The surface this nanobody covers, on a DUF551 domain-containing protein from Pseudomonadota, combines hydrophobic strand residues with proline-bearing loops and stretches of helix. Methionines and tryptophans supply much of its nonpolar character, and both acidic and basic side chains lie nearby.

Target sequence: MSEQAYRAAVDAAVARWRLDRRGEPLTCLAFDGALPGRCHENAAAYVTKHGGEVVRGFLVMHPDGWPEVWVMPHSVVRTETGLVDVTLPADQLRWLGFYPLLDAIDGFEKLAQRFTRESRPIAL

Starting nanobody: QVQLQESGGGLVQAGGSLRLSCTTSGRTSNLQLVSWFRQAPGEEREFVGAIGWNGGSTYYADSVKGRFTISRDNAKNTFYLQMNSLKTEDTAVYYCAAAYIWLRVRRPDDYYYWGQGTQVTVSS

In silico complex, binder last:
Amino acid sequence: MSEQAYRAAVDAAVARWRLDRRGEPLTCLAFDGALPGRCHENAAAYVTKHGGEVVRGFLVMHPDGWPEVWVMPHSVVRTETGLVDVTLPADQLRWLGFYPLLDAIDGFEKLAQRFTRESRPIAL
Amino acid sequence: QVQLQESGGGLVQAGGSLRLSCTTSGRTSNLQLVSWFRQAPGEEREFVGAIGWNGGSTYYADSVKGRFTISRDNAKNTFYLQMNSLKTEDTAVYYCAAAYIWLRVRRPDDYYYWGQGTQVTVSS
Repeated sequence: MSEQAYRAAVDAAVARWRLDRRGEPLTCLAFDGALPGRCHENAAAYVTKHGGEVVRGFLVMHPDGWPEVWVMPHSVVRTETGLVDVTLPADQLRWLGFYPLLDAIDGFEKLAQRFTRESRPIAL
Repeated sequence: QVQLQESGGGLVQAGGSLRLSCTTSGRTSNLQLVSWFRQAPGEEREFVGAIGWNGGSTYYADSVKGRFTISRDNAKNTFYLQMNSLKTEDTAVYYCAAAYIWLRVRRPDDYYYWGQGTQVTVSS
């Protein structure tokens, strides 16, 4: 059930990426104490200290010339001014699309750790 | 909190073969990409090739395509660079590096963790 919902959410993120490669805009926000590769923990720590809401979703990555997209689970923070990323530097964010979950998924972080890399073929 | 350690370097005659290893340890669960770079004296680090953390997709610099193969031992936290048909211009210090993002595979700046390097010397 939850695994099936997670995989459907990955497929939905790819479908949205096909329609709009930019996804939801993310502003880079430096956060003292943020650790690389720890986006879920960083987002939660930011919210604990500064408020806002953790937003879960996916990054969709398409390296040049590859026949697939790569989908990575990711967490950011909703603030009064929009979505902020407290983990990735701005020069990486400009090349990525972010696609928030449409529906909550119970156990998202455990599923995300099991499925840390998904790929989907690109229909040309 | 991720350590990378290269091994397997040495002296080899042109036309020969050598296999390098990159052992990973620490908090590796969110890493997405492992790559090999090399650096000859007086030169900048040069991309050699990359492999997805799961061991599936690989990507190589044109100068090594067909001669070098990157793989992963699924039972171990170890990645390999098999180097065949070695040439004197392959002489360099070889580094493994790891990243959290599949984006700019050839760019050293996207790799957060680096090994200390292992020397490969190809004699004529």

Every structure and binding change described here is a computer's prediction, and none has been measured. Residues are numbered sequentially along each chain, without an antibody numbering scheme. Each variant is made from, and compared with, the working design, meaning the best one so far.

## Position 30 in CDR1

The binder's Asn30 rests against target Gly37 and hydrogen bonds to its backbone. What does p.Asn30Arg do?

Prediction: Predicted affinity falls, and the starting design stays. The model cannot place this variant reliably, so its contacts are unknown. Arginine may be too long for such a close approach to the backbone.

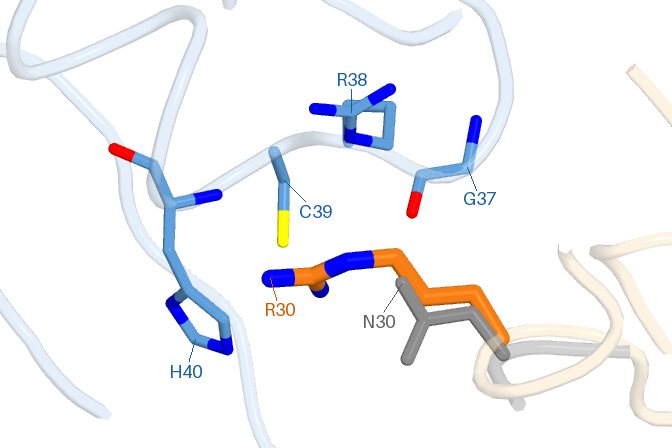
The p.Asn30Arg variant is laid onto the earlier design's pose, with the old side chain gray, the new one orange, and target Gly37, Arg38, Cys39 and His40 blue. Throughout, dashed lines are the polar contacts of just the one model drawn; some don't hold up in repeat predictions, and the text doesn't count them.

## Isoleucine at position 100

In CDR3, Tyr100 lies against the target's Pro36 and Gly37. How does p.Tyr100Ile fare?

Prediction: It is a poorer predicted binder, so tyrosine remains. The pose is uncertain, but a branched side chain plausibly covers a proline-glycine loop less well than a flat ring.

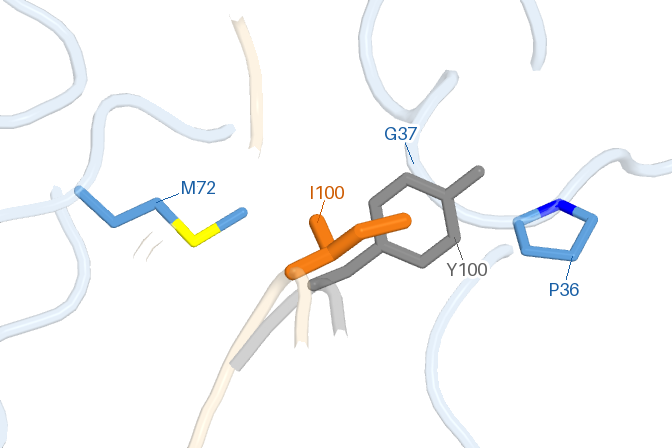
The p.Tyr100Ile mutation is shown with target Pro36, Gly37 and Met72.

## Position 29 in CDR1

The binder's Ser29 only grazes target Thr116. What happens when p.Ser29Asp adds a negative charge?

Prediction: Predicted binding is improved, and Asp29 joins the working design. It forms a salt bridge with target Arg38, the likely source of the gain. Elsewhere, binder Asp110 now sits near the similarly charged target Asp91.

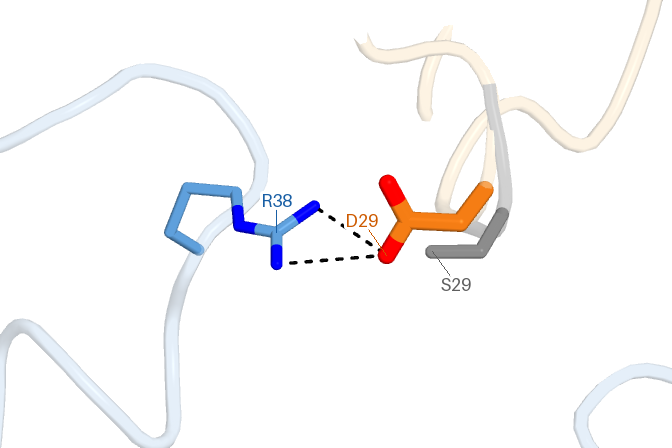
The p.Ser29Asp mutation appears beside target Arg38.

## Positions 104 and 110

In CDR3, Arg104 forms a salt bridge with target Asp91, though it also lies near the positive target Arg94. Binder Asp110 is close to that same aspartate. What follows from removing both charges with p.Arg104Asn and p.Asp110Gly?

Prediction: Predicted affinity falls sharply, and neither mutation is kept. Asn104 merely brushes target Asp64, as Gly110 does target Gln92. The lost salt bridge is a reasonable suspect, although a paired change cannot establish that.

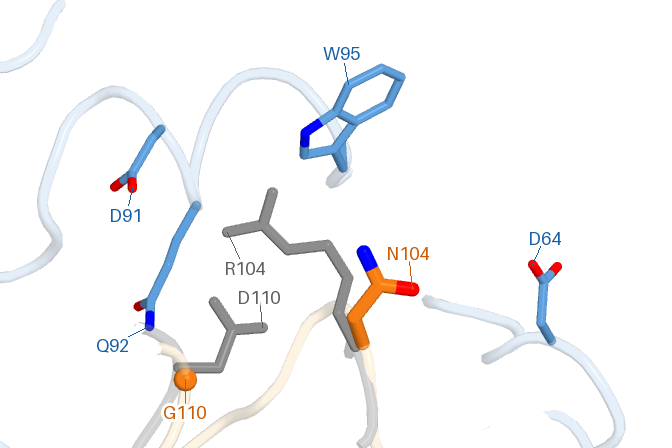
Target Asp64, Asp91, Gln92 and Trp95 are drawn with p.Arg104Asn and p.Asp110Gly.

## Positions 104 and 112

While binder Arg104 pairs with target Asp91, Tyr112 in CDR3 leans on target Pro36. What about p.Arg104Asn together with p.Tyr112Asp?

Prediction: This is a far poorer predicted binder, and it is set aside. No trustworthy pose emerges. Losing the charge pair, the ring contact or both could be responsible.

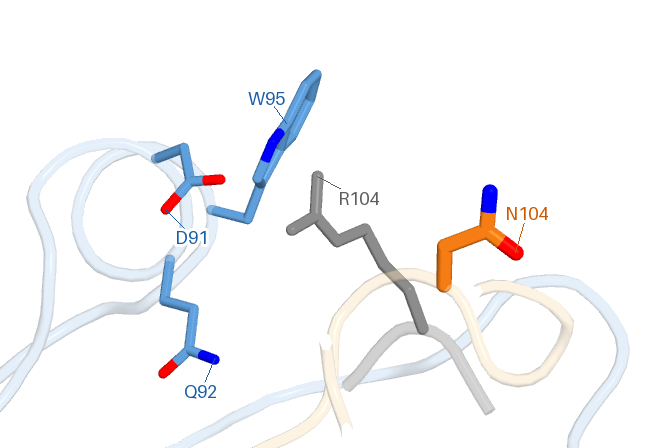
The p.Arg104Asn mutation is shown with target Asp91, Gln92 and Trp95.

## Position 102 in CDR3

The binder's Trp102 touches target Met61, Pro63, Trp66 and Trp70. What does the much smaller ring of p.Trp102Pro do here?

Prediction: Predicted affinity rises, and Pro102 is carried forward. It trades target Trp66 for Met72 and keeps the other partners. Binder Leu33, Tyr59 and Leu103 gain contacts with target Trp66, Gly65 and Met61, respectively. Proline may stiffen the loop, or its size may let neighbours settle closer.

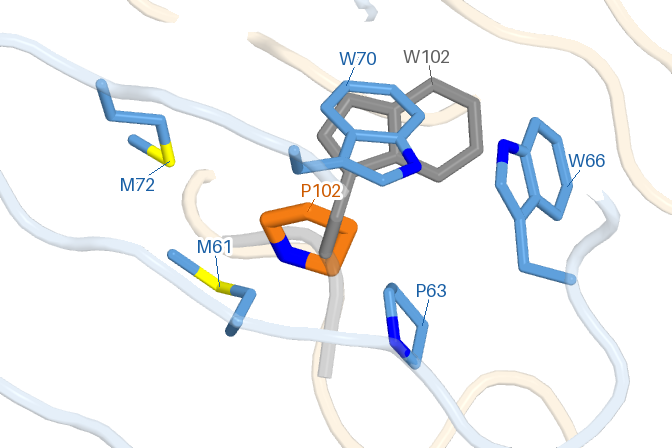
Target Met61, Pro63, Trp66, Trp70 and Met72 are drawn around p.Trp102Pro.

## Positions 52 and 108

Gly52 in CDR2 scarcely reaches target Trp66 and Trp70, and Pro108 in CDR3 has no lasting contact with the target. How do p.Gly52Ala and p.Pro108Val fare together?

Prediction: The pair makes a better predicted binder, and both enter the working design. Ala52 rests on target Trp70, Val108 still lacks a consistent partner, and binder Ile101 now reaches target Gln92. Alanine's methyl group may fill a small gap, but neither mutation is tested alone.

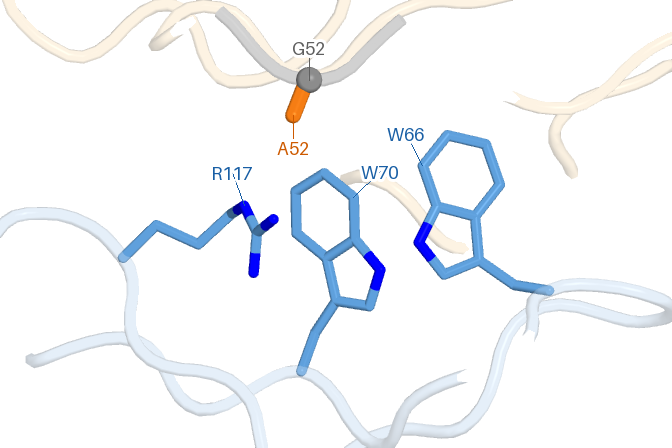
The p.Gly52Ala mutation appears with target Trp66, Trp70 and Arg117.

## Positions 100 and 101

Binder Tyr100 covers target Pro36 and Gly37, while its neighbour Ile101 meets target Met72, Leu88 and Gln92. What comes of p.Tyr100Asn with p.Ile101Leu?

Prediction: Predicted binding is greatly reduced, so both are dropped. Asn100 has no stable hold on the target, whereas Leu101 contacts target Met61, Met72 and Leu88. That points tentatively to the missing aromatic ring.

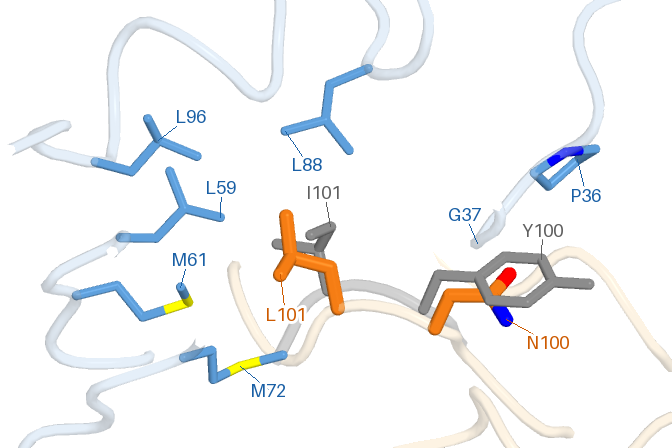
The mutations p.Tyr100Asn and p.Ile101Leu are shown with target residues including Pro36, Gly37, Met61, Met72 and Leu88.

## Positions 57 and 59

In CDR2, Ser57 touches target Trp66 and hydrogen bonds to target Glu68, while Tyr59 lies over target Gly65 and Trp66. What do p.Ser57Lys and p.Tyr59Phe change?

Prediction: Predicted affinity falls, and the working design stands. Lys57 makes a salt bridge with target Glu68, but Phe59 retains only target Gly65, and binder Gln32 loses its hydrogen bond to the backbone of target Thr116. Perhaps these losses outweigh the new charge pair.

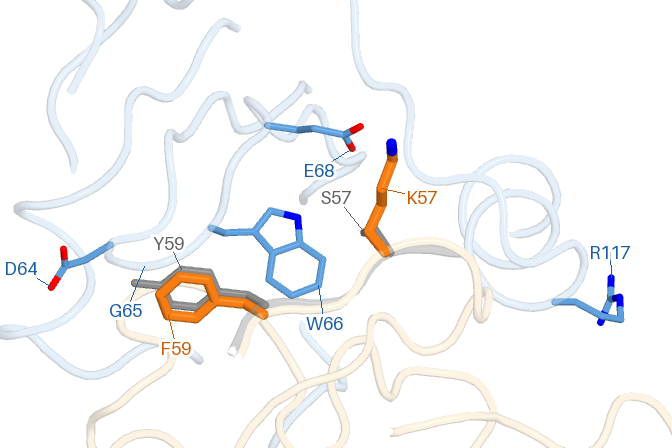
Target Asp64, Gly65, Trp66, Glu68 and Arg117 accompany p.Ser57Lys and p.Tyr59Phe.

## Valine at position 33

Leu33 in CDR1 spans target Trp66 and Trp70. What is the effect of shortening it with p.Leu33Val?

Prediction: The result is a poorer predicted binder, and leucine stays. Val33 touches target Trp66 but seems too short to reach Trp70. New contacts from binder Asn54 to target Ser119 and Arg120 apparently do not compensate.

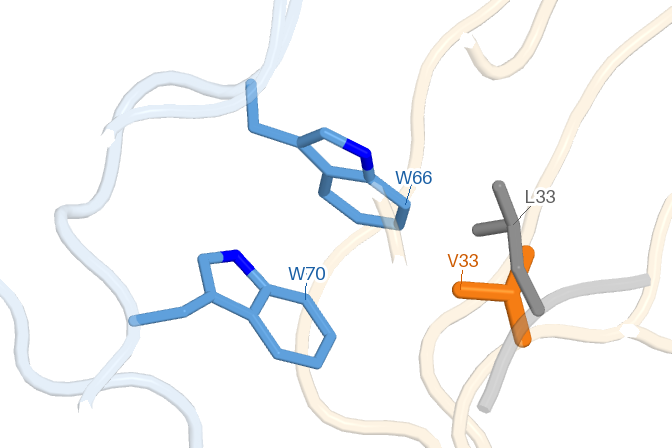
The p.Leu33Val mutation is shown beside target Trp66 and Trp70.

## Asparagine at position 100

Binder Tyr100 still sits on target Pro36 and Gly37. What does p.Tyr100Asn do by itself?

Prediction: Predicted affinity falls steeply, and the variant is discarded. Asn100 touches target Gly37 but loses Pro36. This mutation needs no help from position 101 to cause a large loss, and together with the isoleucine result it suggests that this target loop prefers a broad aromatic face.

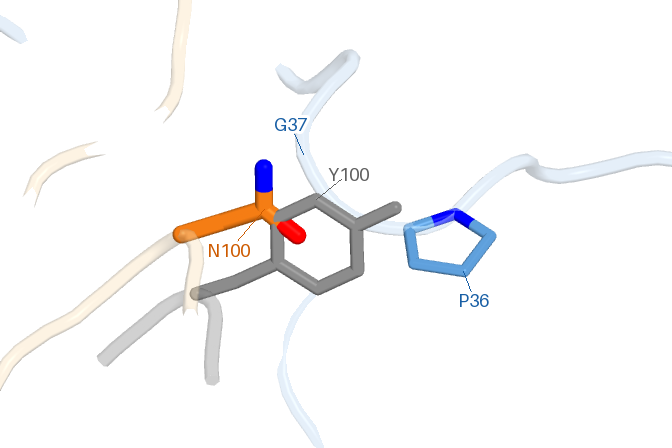
Target Pro36 and Gly37 are drawn with p.Tyr100Asn.

## Position 103 in CDR3

The binder's Leu103 nestles against target Gln92, Trp95 and Leu96. How does another hydrophobic residue fare, in p.Leu103Met?

Prediction: Predicted binding is strongly reduced, so Leu103 is retained. Met103 keeps target Trp95, leaves the other partners, and picks up target Met61 and a backbone-to-backbone hydrogen bond with target Asp64. Leucine's branched shape probably fits beside this helix better than methionine's flexible chain.

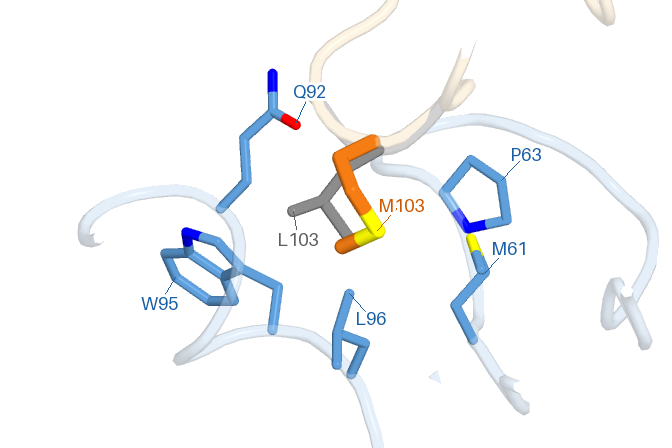
The p.Leu103Met mutation appears among target Met61, Pro63, Gln92, Trp95 and Leu96.

## Position 54 in CDR2

Binder Asn54 makes only glancing contact with target Arg117. What happens with p.Asn54Leu?

Prediction: This variant is a poorer predicted binder and is not kept. Leu54 lies against target Arg117 and hydrogen bonds to it through its own backbone, while binder Pro102 loses target Met72. The contacts give no clear explanation.

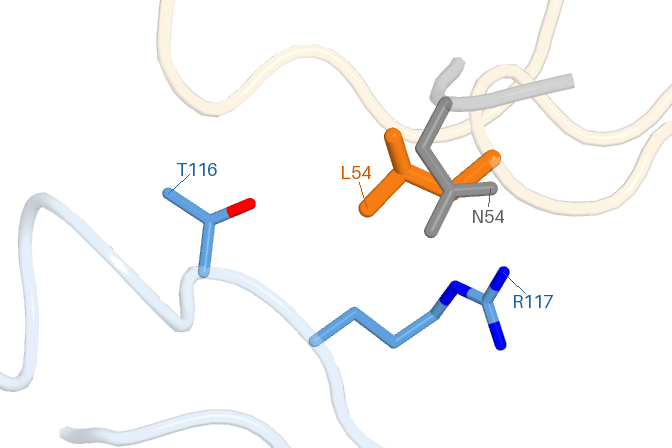
The p.Asn54Leu mutation is shown with target Thr116 and Arg117.

## Position 104 alone

In the working design, Arg104 pairs with target Asp91 and also rests on target Trp95. What does p.Arg104Asn do on its own?

Prediction: Predicted affinity falls a long way, and arginine stays. Asn104 gives up both contacts and only skims target Asp64. Arginine's charge and reach both seem useful, and their loss could account for the earlier paired variants that include this mutation.

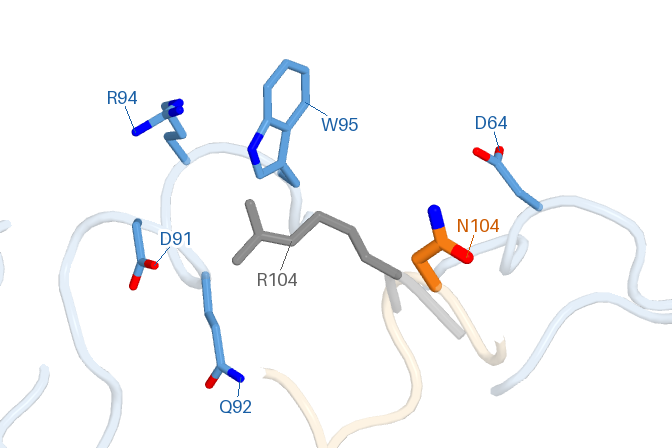
Target Asp64, Asp91, Gln92, Arg94 and Trp95 are drawn around p.Arg104Asn.

## Position 50 in CDR2

The binder's Ala50 touches target Trp66. What does the extra bulk of p.Ala50Val bring?

Prediction: Predicted binding is reduced, leaving alanine in place. Val50 meets the same tryptophan, and binder Ile101 loses target Gln92. Crowding is possible, though the contacts do not demonstrate it.

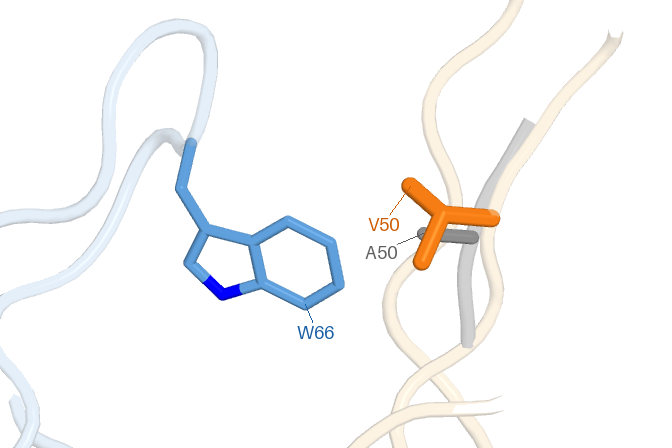
The p.Ala50Val mutation appears next to target Trp66.

## Tryptophan at position 33

Binder Leu33 contacts target Trp66 and Trp70. What if p.Leu33Trp sets another tryptophan beside them?

Prediction: It is a much poorer predicted binder, and leucine is kept. Trp33 touches the same target residues, so the contacts alone do not explain the drop. Since valine also does worse, this spot may suit an intermediate size.

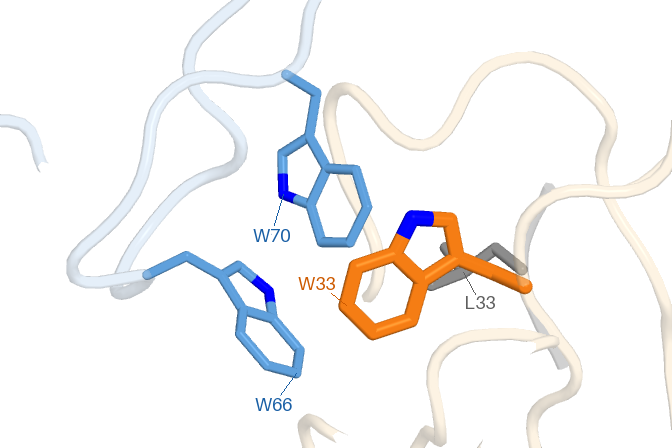
Target Trp66 and Trp70 are shown with p.Leu33Trp.

## The resulting design

The best design overall carries p.Ser29Asp, p.Gly52Ala, p.Trp102Pro and p.Pro108Val. It is a far better predicted binder than the start, and its interface is modelled with confidence.

Final sequence: QVQLQESGGGLVQAGGSLRLSCTTSGRTDNLQLVSWFRQAPGEEREFVGAIAWNGGSTYYADSVKGRFTISRDNAKNTFYLQMNSLKTEDTAVYYCAAAYIPLRVRRVDDYYYWGQGTQVTVSS

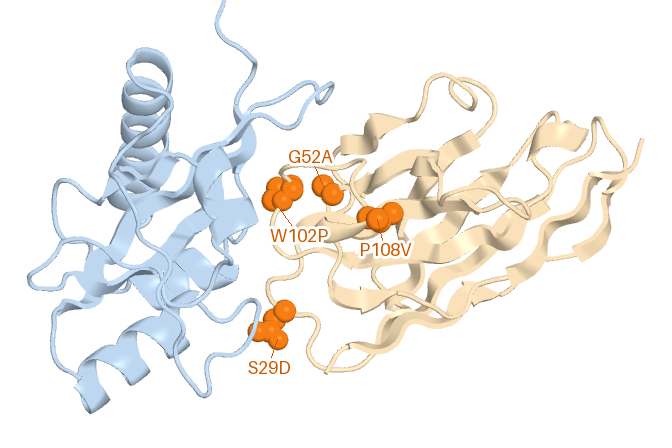
The whole complex is shown with the target pale blue, the binder pale orange and the side chains that differ from the start as orange spheres.

## What this target wants

On the target's hydrophobic patch of Met61, Trp66, Trp70 and Met72, the predictions favor fit over bulk: proline at binder position 102, leucine at 33 and alanine at 50. Alanine at 52 is favored too, though only tested alongside valine at 108.

Along the target loop from Pro36 to Arg38, they favor the binder's aromatic Tyr100, hydrogen-bonding Asn30 and acidic Asp29. At the target helix bearing Asp91 and Trp95, they favor a branched leucine at binder position 103 and a long, positive arginine at 104. Binder Gln32, Ile101 and Tyr112 also make contacts, but no variant isolates their contributions.

The predictions argue most strongly against asparagine at binder position 100 or 104, methionine at 103 and tryptophan at 33. They also caution against judging a mutation by its new contacts, since the variants with Leu54 or Lys57 gain local interactions and still lose predicted affinity.